# Editing a nanobody against a Leptospiraceae anti-sigma factor antagonist

The target is an anti-sigma factor antagonist from Leptospiraceae, or possibly one domain of it: MVIRETSSNQVVVITIEGEVDLYNAKELKDILDDKMRKHQYEIVVNLEKVPFMDSSGIGTLVTAMYKLKKYHGNLKVCSVHGSVAKVFKMTGMESHLEVFDTEEMAVQSLISERNSHSD

The starting binder is a nanobody (VHH): QVQLQESGGGLVQAGGSLRLSCAASGRTDSISVVGWFRQAPGKEREFVAAISRLFDSTKYVDSVKGRFTISRDNSKNTVYLEMNSLKPEDTAVYYCGAVLGLFQLNLKPSDVAYWGQGTQVTVSS

Backbone model:
């Protein structure tokens, strides 16, 4: 599992490449917790290059999303496909996480939410 | 641009059935969720059912569960609403709506990017 970070307009984009499972989900959790410690509360997770993610991986994302909401932030997901989409449906987590077709739409959605709250 | 066309509305007696169609054209690959909404005279447009393109999951308002079934046919870019055991309170104009890029089934009218023109469903007692 390889994780890359970019940021634009105060939104952190975490791009994951490779499989996410019980054995490496802690690495993802630690990265997300580090963003919260650094006061980076607006996160997009890009799953385009993730061929497999189990329920522990998805649970890590859901847990981080709820933590971020306590700081008036959020976590959104994009580019879910293949077996990962099936795991989202099987676990019911597609009703908990906002899933976007593209990274650009997920980023723009966070910017729009920020502007609505800071009006 | 996306265009949506509803069809299949009409007059039916209570207990009867209708099948609504929502045919999509244009940039249909951008559609993430299709929802059915309805609006009775003097009321706000309300959510009826939705289906996700990616997950194939569905959601229904409680008043139609067990009576209505939403489905889709990707080869025709068409979403269907099969309405069974129709009641007079189901009388409304039915609209399909397309959501772009967000795969969420908890829809409000404000989530819809493109609306159809509507099709009248009238259920007589």
């Amino acid at each position: 599992m390889v994780i890359r970070e970019t940021s634009s307009n105060q939104v952190v984009v975490i791009t994951i490449e490779g499989e996410v499972d019980l054995y490496n989900a802690k690495e993802l959790k630690d990265i997300l917790d580090d963003k919260m410690r650094k006061h980076q509360y607006e996160i997009v997770v890009n799953l385009e290059k993730v061929p497999f993610m189990d329920s522990s991986g998805i649970g890590t994302l859901v847990t981080a999303m709820y933590k971020l909401k306590k700081y008036h932030g959020n976590l959104k997901v994009c580019s879910v496909h293949g077996s990962v989409a099936k795991v989202f449906k099987m676990t019911g987590m597609e009703s908990h996480l906002e899933v976007f077709d593209t990274e650009e739409m997920a980023v723009q959605s966070l910017i729009s939410e920020r502007n609505s709250h800071s009006d | 641009q996306v265009q949506l066309q509803e069809s299949g509305g009409g007059l039916v007696q209570a207990g009867g059935s209708l099948r609504l169609s929502c045919a999509a054209s244009g940039r249909t690959d951008s559609i993430s969720v299709v929802g059915w909404f309805r609006q009775a005279p003097g009321k706000e447009r309300e959510f009826v059912a939705a289906i996700s393109r990616l997950f194939d999951s569905t959601k229904y308002v409680d008043s139609v569960k067990g009576r209505f079934t939403i489905s889709r046919d990707n080869s025709k870019n068409t979403v269907y609403l099969e309405m069974n055991s129709l009641k007079p309170e189901d009388t409304a104009v039915y609209y399909c709506g397309a959501v772009l890029g967000l795969f969420q089934l908890n829809l409000k009218p404000s989530d819809v990017a493109y609306w159809g023109q509507g099709t009248q469903v009238t259920v007589s007692s």

Residues are numbered sequentially along each chain, not by an antibody scheme. All structures and binding outcomes here, however plausible, are computed rather than measured.

The site on the target comprises helix residues A85, F88, K89, E94 and M105 and loop residues V80, E98, V99, F100 and D101. The binder's CDR2 lies mainly against the helical part, while its CDR3 runs alongside the target's E98 to D101 segment. Each trial edits the running best, which is initially the starting design.

## Trial 1: F103L

The binder's F103, in CDR3, shares a backbone hydrogen bond with target V99 and rests against target V99, F100 and D101. F103L replaces its ring with a branched aliphatic group.

Regarding the target, the F103L variant is predicted to be a far worse binder than the running best. It has no reliable bound model, and the edit is dropped. Leucine is still hydrophobic, but probably cannot cover this segment as a broad, flat ring does.

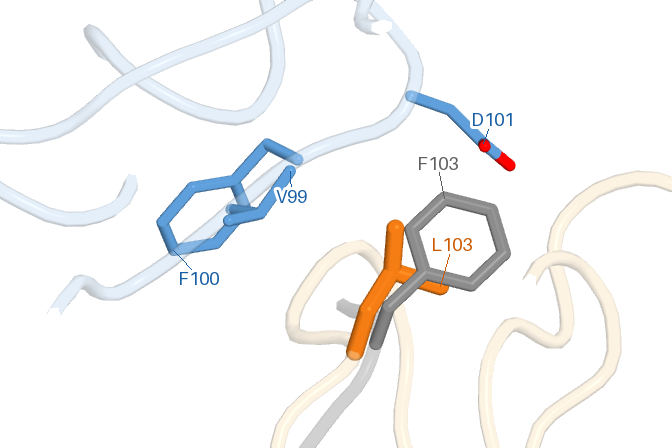
F103L beside target V99, F100 and D101, with the old side chain gray, the new one orange and target residues blue. Only one of the repeated predictions is pictured each time, with dashes for its possible hydrogen bonds; the text follows the consensus of the predictions, so the two can differ.

## Trial 2: G101A

The binder's G101, in CDR3, forms a backbone-to-backbone hydrogen bond with the target's D101. G101A adds a methyl group.

With the running best as the baseline, G101A sharply lowers predicted affinity. The variant cannot be placed on the target with confidence, so glycine stays. Glycine permits close approaches and backbone angles that other residues resist, and either property may matter here.

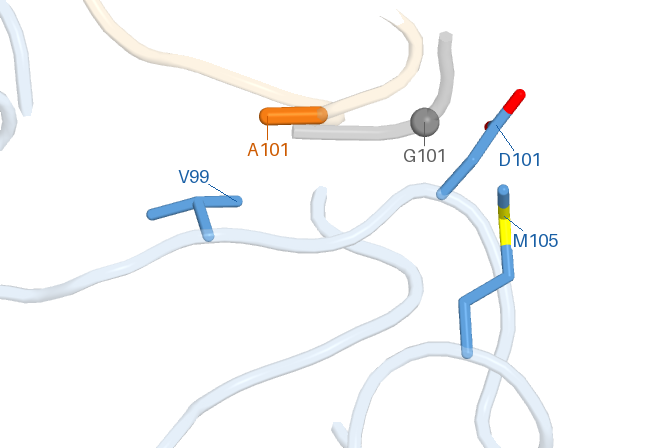
G101A, laid onto the earlier design's pose, with target V99, D101 and M105.

## Trial 3: D56T

The binder's D56, in CDR2, only grazes target K89. D56T exchanges its carboxylate for a neutral, beta-branched side chain.

Given D56T, the variant is expected to fall far short of the running best in binding the target. No dependable pose emerges, and the edit is discarded. So faint a contact does not explain the loss, although aspartate might shape the CDR2 turn or attract the lysine from a distance.

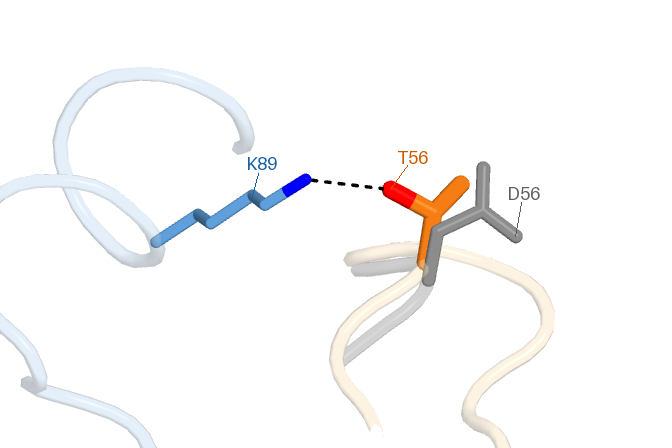
D56T with target K89.

## Trial 4: G101T

G101T places a hydroxyl and a methyl group on the binder residue whose backbone bonds to target D101.

Relative to the running best, G101T makes the nanobody a much poorer binder in the prediction. Its placement is uncertain, and glycine is retained. The hydroxyl could in principle bond to the target's aspartate, but branching so near the backbone probably obstructs the pairing of the chains.

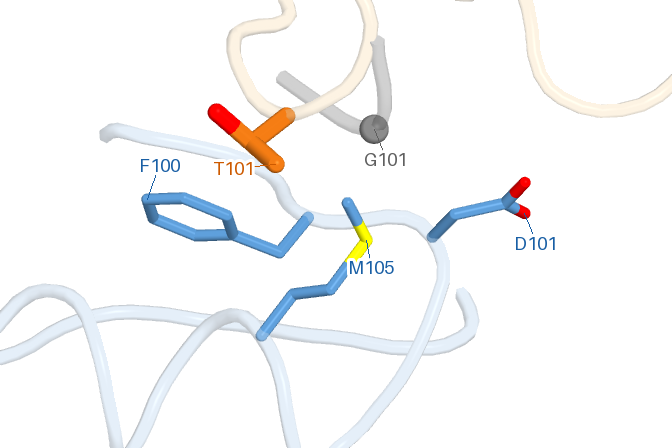
G101T, laid onto the earlier design's pose, with target F100, D101 and M105.

## Trial 5: L54F

The binder's L54, in CDR2, lies against target V80 and A85. L54F substitutes a larger, aromatic side chain.

The complex bearing L54F is predicted to be far looser than that of the running best. No trustworthy arrangement is found, and leucine stays. This small nonpolar patch may suit the shape of leucine better than that of a rigid ring.

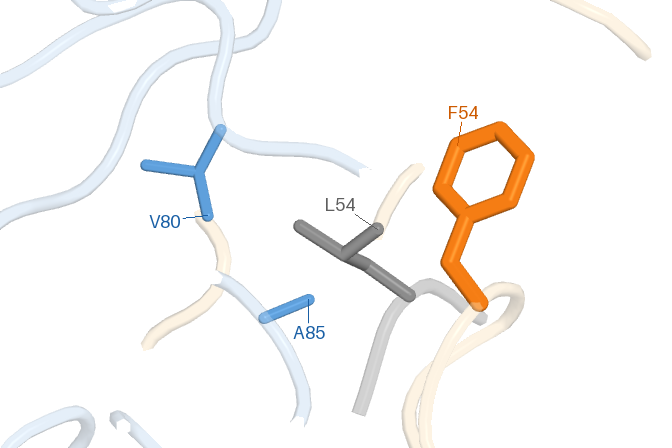
L54F, laid onto the earlier design's pose, with target V80 and A85.

## Trial 6: R53L

The binder's R53, in CDR2, forms a salt bridge with target D101. R53L replaces it with a shorter, uncharged residue.

Regarding the target, the R53L variant is predicted to be a better binder, and it becomes the running best. L53 makes no lasting contact with the target, so the contacts do not account for the gain. An exposed salt bridge can be worth little once the costs of shedding water and immobilizing arginine are paid, which may be the case here.

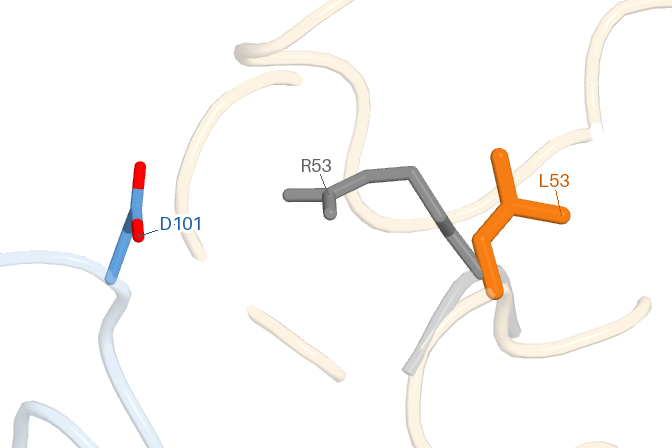
R53L with target D101.

## Trial 7: L54I and D56S

In the running best, the binder's L54 touches target V80 and A85, and its D56 has a hydrogen bond to target K89 involving the backbone. L54I moves the side chain's branch point, while D56S removes a negative charge.

With the running best as the baseline, the pair greatly lowers predicted affinity. The bound geometry is unresolved, and neither edit is kept. Their effects cannot be separated, but the result agrees with the earlier signs that both positions are sensitive.

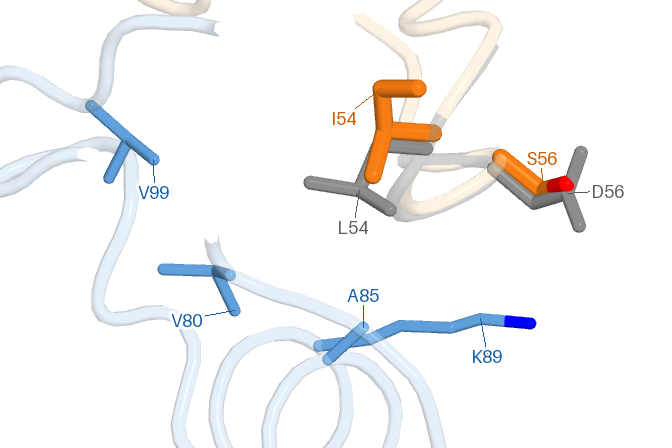
L54I and D56S with target V80, A85, K89 and V99.

## Trial 8: L102R and V112Y

Both edits lie in CDR3. The binder's L102 now rests against target F100, whereas its V112 has no persistent target contact. L102R introduces a positive charge and V112Y an aromatic ring.

Given L102R and V112Y, the variant is expected to surpass the running best in binding the target, and both edits are carried forward. R102 still lies against target F100, and Y112 makes no steady contact. Elsewhere, the binder's F55 gains contact with target V80, and its Q104 with target E98.

Arginine can lie along an aromatic ring, and its charge may suit the nearby acidic residues. Tyrosine might instead support the CDR3 conformation. Neither edit is tested alone, so the credit belongs to the pair.

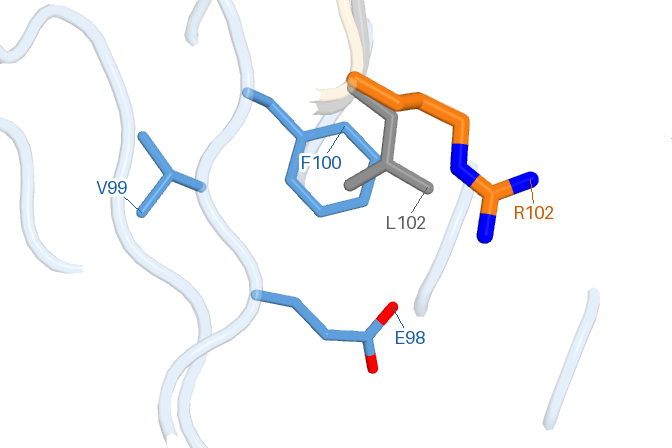
L102R with target E98, V99 and F100.

## Trial 9: G101R

The binder's G101 retains its backbone bond to target D101. G101R puts a long, positively charged side chain beside that acidic residue.

Relative to the running best, G101R is predicted to make the nanobody a far poorer binder. The variant finds no convincing pose and is set aside. Complementary charge probably cannot compensate for bulk at a position that seems to need glycine's compactness or flexibility.

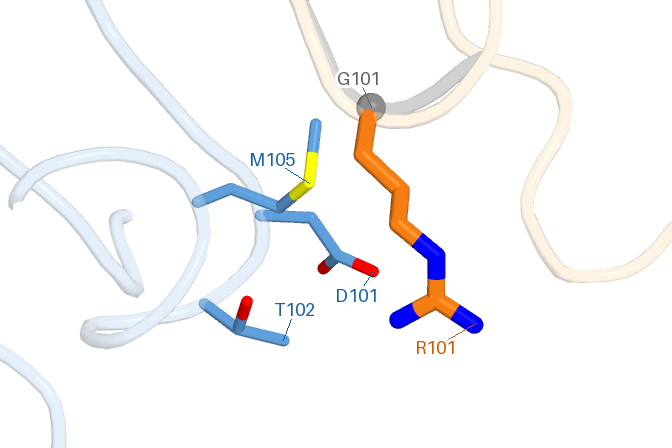
G101R with target D101, T102 and M105.

## Trial 10: F55I

The binder's F55, in CDR2, contacts target V80, A85, F88, E94 and V99, and has a hydrogen bond to target K89 involving the backbone. F55I makes it smaller and beta-branched.

The complex bearing F55I is predicted to be much looser than that of the running best. Its structure cannot be assigned with confidence, and phenylalanine stays. The ring appears to anchor CDR2 in a largely hydrophobic pocket that isoleucine would fill incompletely.

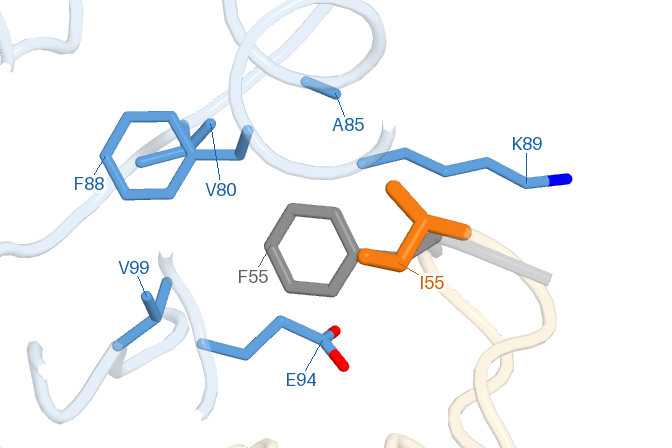
F55I with target V80, A85, F88, K89, E94 and V99.

## Trial 11: F103Y

The binder's F103 still bonds to the backbone of target V99 and touches target V99, F100 and D101. F103Y adds a hydroxyl to the ring.

Regarding the target, the F103Y variant is predicted to be a better binder, and it becomes the running best. Y103 preserves the backbone bond and the packing against target V99 and D101. It loses contact with target F100 but gains a hydrogen bond to target D101. The likely advantage is a polar partner for the aspartate, added without sacrificing the ring.

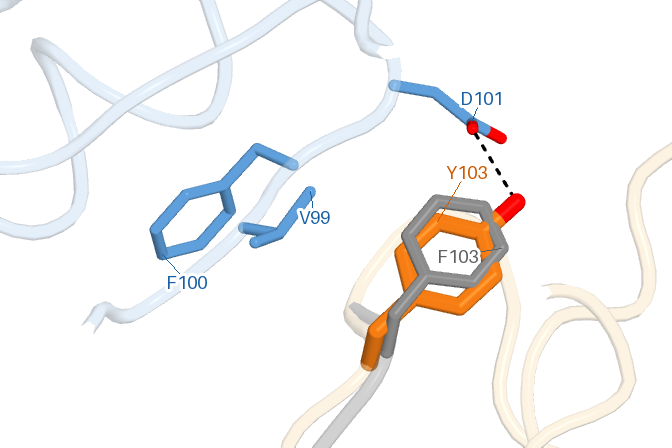
F103Y with target V99, F100 and D101.

## Trial 12: G101S

G101S gives the binder a small polar side chain at the point where its backbone bonds to target D101.

With the running best as the baseline, G101S lowers predicted affinity, and it is not kept. S101 maintains the backbone bond, adds another hydrogen bond to target D101, and touches target D101 and M105. More contacts therefore need not mean better predicted binding. The new bond may partly offset the crowding or strain of a side chain, which could explain why the loss is milder than with alanine, threonine or arginine.

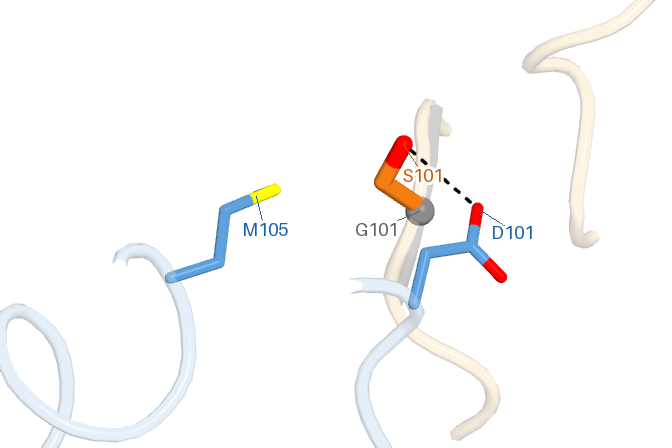
G101S with target D101 and M105.

## Trial 13: L54N and Y103F

The binder's L54 now touches target A85. Its Y103 lies against target V99 and D101 and hydrogen-bonds to both. L54N makes the first position polar, while Y103F removes the hydroxyl from the second.

Given L54N and Y103F, the variant is expected to fall far short of the running best in binding the target. No reliable complex is modelled, and both edits are dropped. Y103F undoes a predicted gain, but earlier designs hold a clear pose with phenylalanine. This suggests that asparagine beside a nonpolar patch adds to the loss, although L54N is never tested alone.

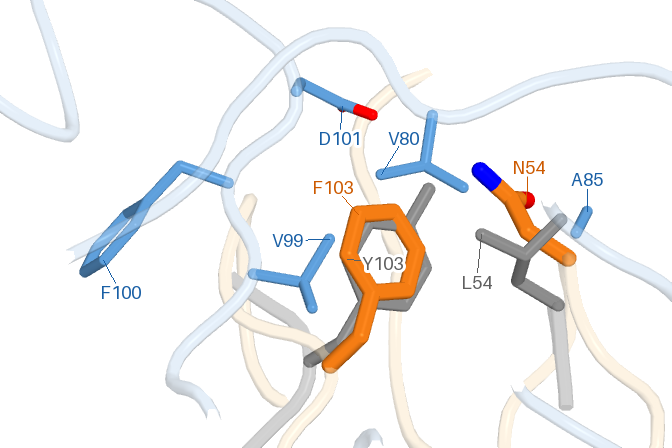
L54N and Y103F with target V80, A85, V99, F100 and D101.

## Trial 14: G101T

G101T returns, now in a binder carrying L53, R102, Y103 and Y112. The glycine it replaces still bonds to the backbone of target D101.

Relative to the running best, G101T again makes the nanobody a much poorer predicted binder. No pose is well supported, and glycine remains. The intolerance thus seems to be local, since it persists when neighboring residues change.

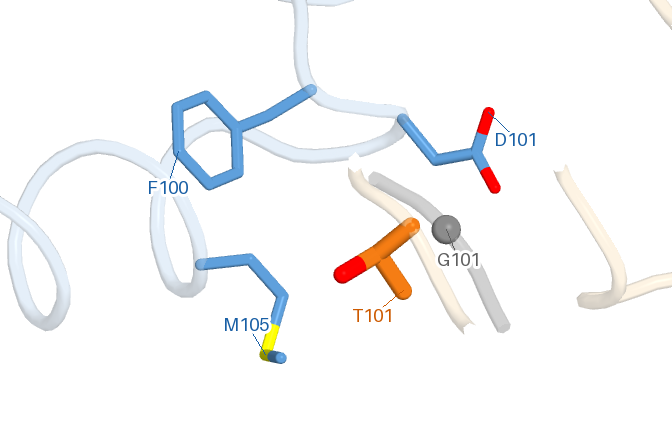
G101T with target F100, D101 and M105.

## Trial 15: Y103I

The binder's Y103 shares a backbone bond with target V99, lies against target V99 and D101, and hydrogen-bonds to the latter. Y103I removes both ring and hydroxyl.

The complex bearing Y103I is predicted to be far looser than that of the running best. The variant has no credible placement, so tyrosine is retained. Together with F103L, this suggests that the position needs an aromatic shape as well as hydrophobicity.

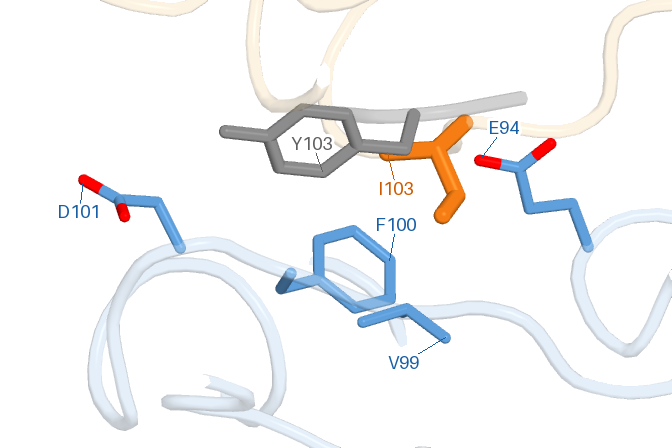
Y103I with target E94, V99, F100 and D101.

## The resulting design

The overall best comes from trial 11 and carries R53L, L102R, F103Y and V112Y. It has a confidently modelled interface and is predicted to bind far better than the starting design.

Its sequence is: QVQLQESGGGLVQAGGSLRLSCAASGRTDSISVVGWFRQAPGKEREFVAAISLLFDSTKYVDSVKGRFTISRDNSKNTVYLEMNSLKPEDTAVYYCGAVLGRYQLNLKPSDYAYWGQGTQVTVSS

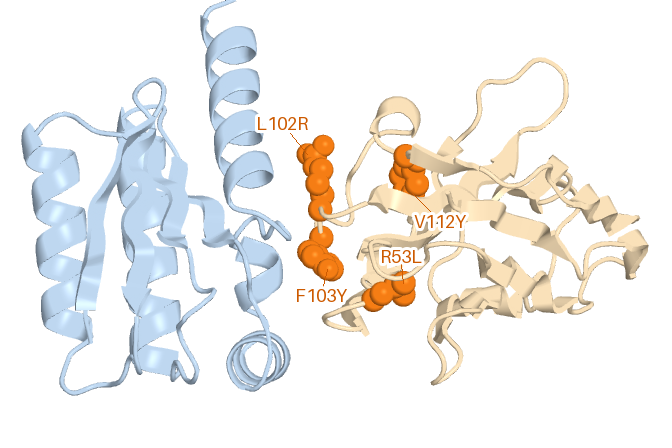
The whole final complex, with the target pale blue, the binder pale orange and side chains that differ from the start as orange spheres.

## What this target wants from a binder

In CDR2, the predictions favor phenylalanine at binder position 55, against target V80, A85, F88, E94 and V99, and leucine at 54, beside target A85. They also favor keeping the binder's D56, for reasons that remain unclear. At position 53, leucine is preferred to arginine despite the lost salt bridge.

In CDR3, they favor glycine at binder position 101 and an aromatic residue, preferably tyrosine, at 103. These pair with the backbone of target D101 and V99, respectively, and tyrosine adds a hydrogen bond to target D101. The binder's R102, against target F100, is supported only in combination with Y112. The binder's S57 and Q104 meet target E94 and E98, respectively, but no alternatives are tested there.

The predictions argue against adding a side chain at binder position 101, replacing the rings at 55 or 103 with aliphatic groups, and disturbing L54 or D56.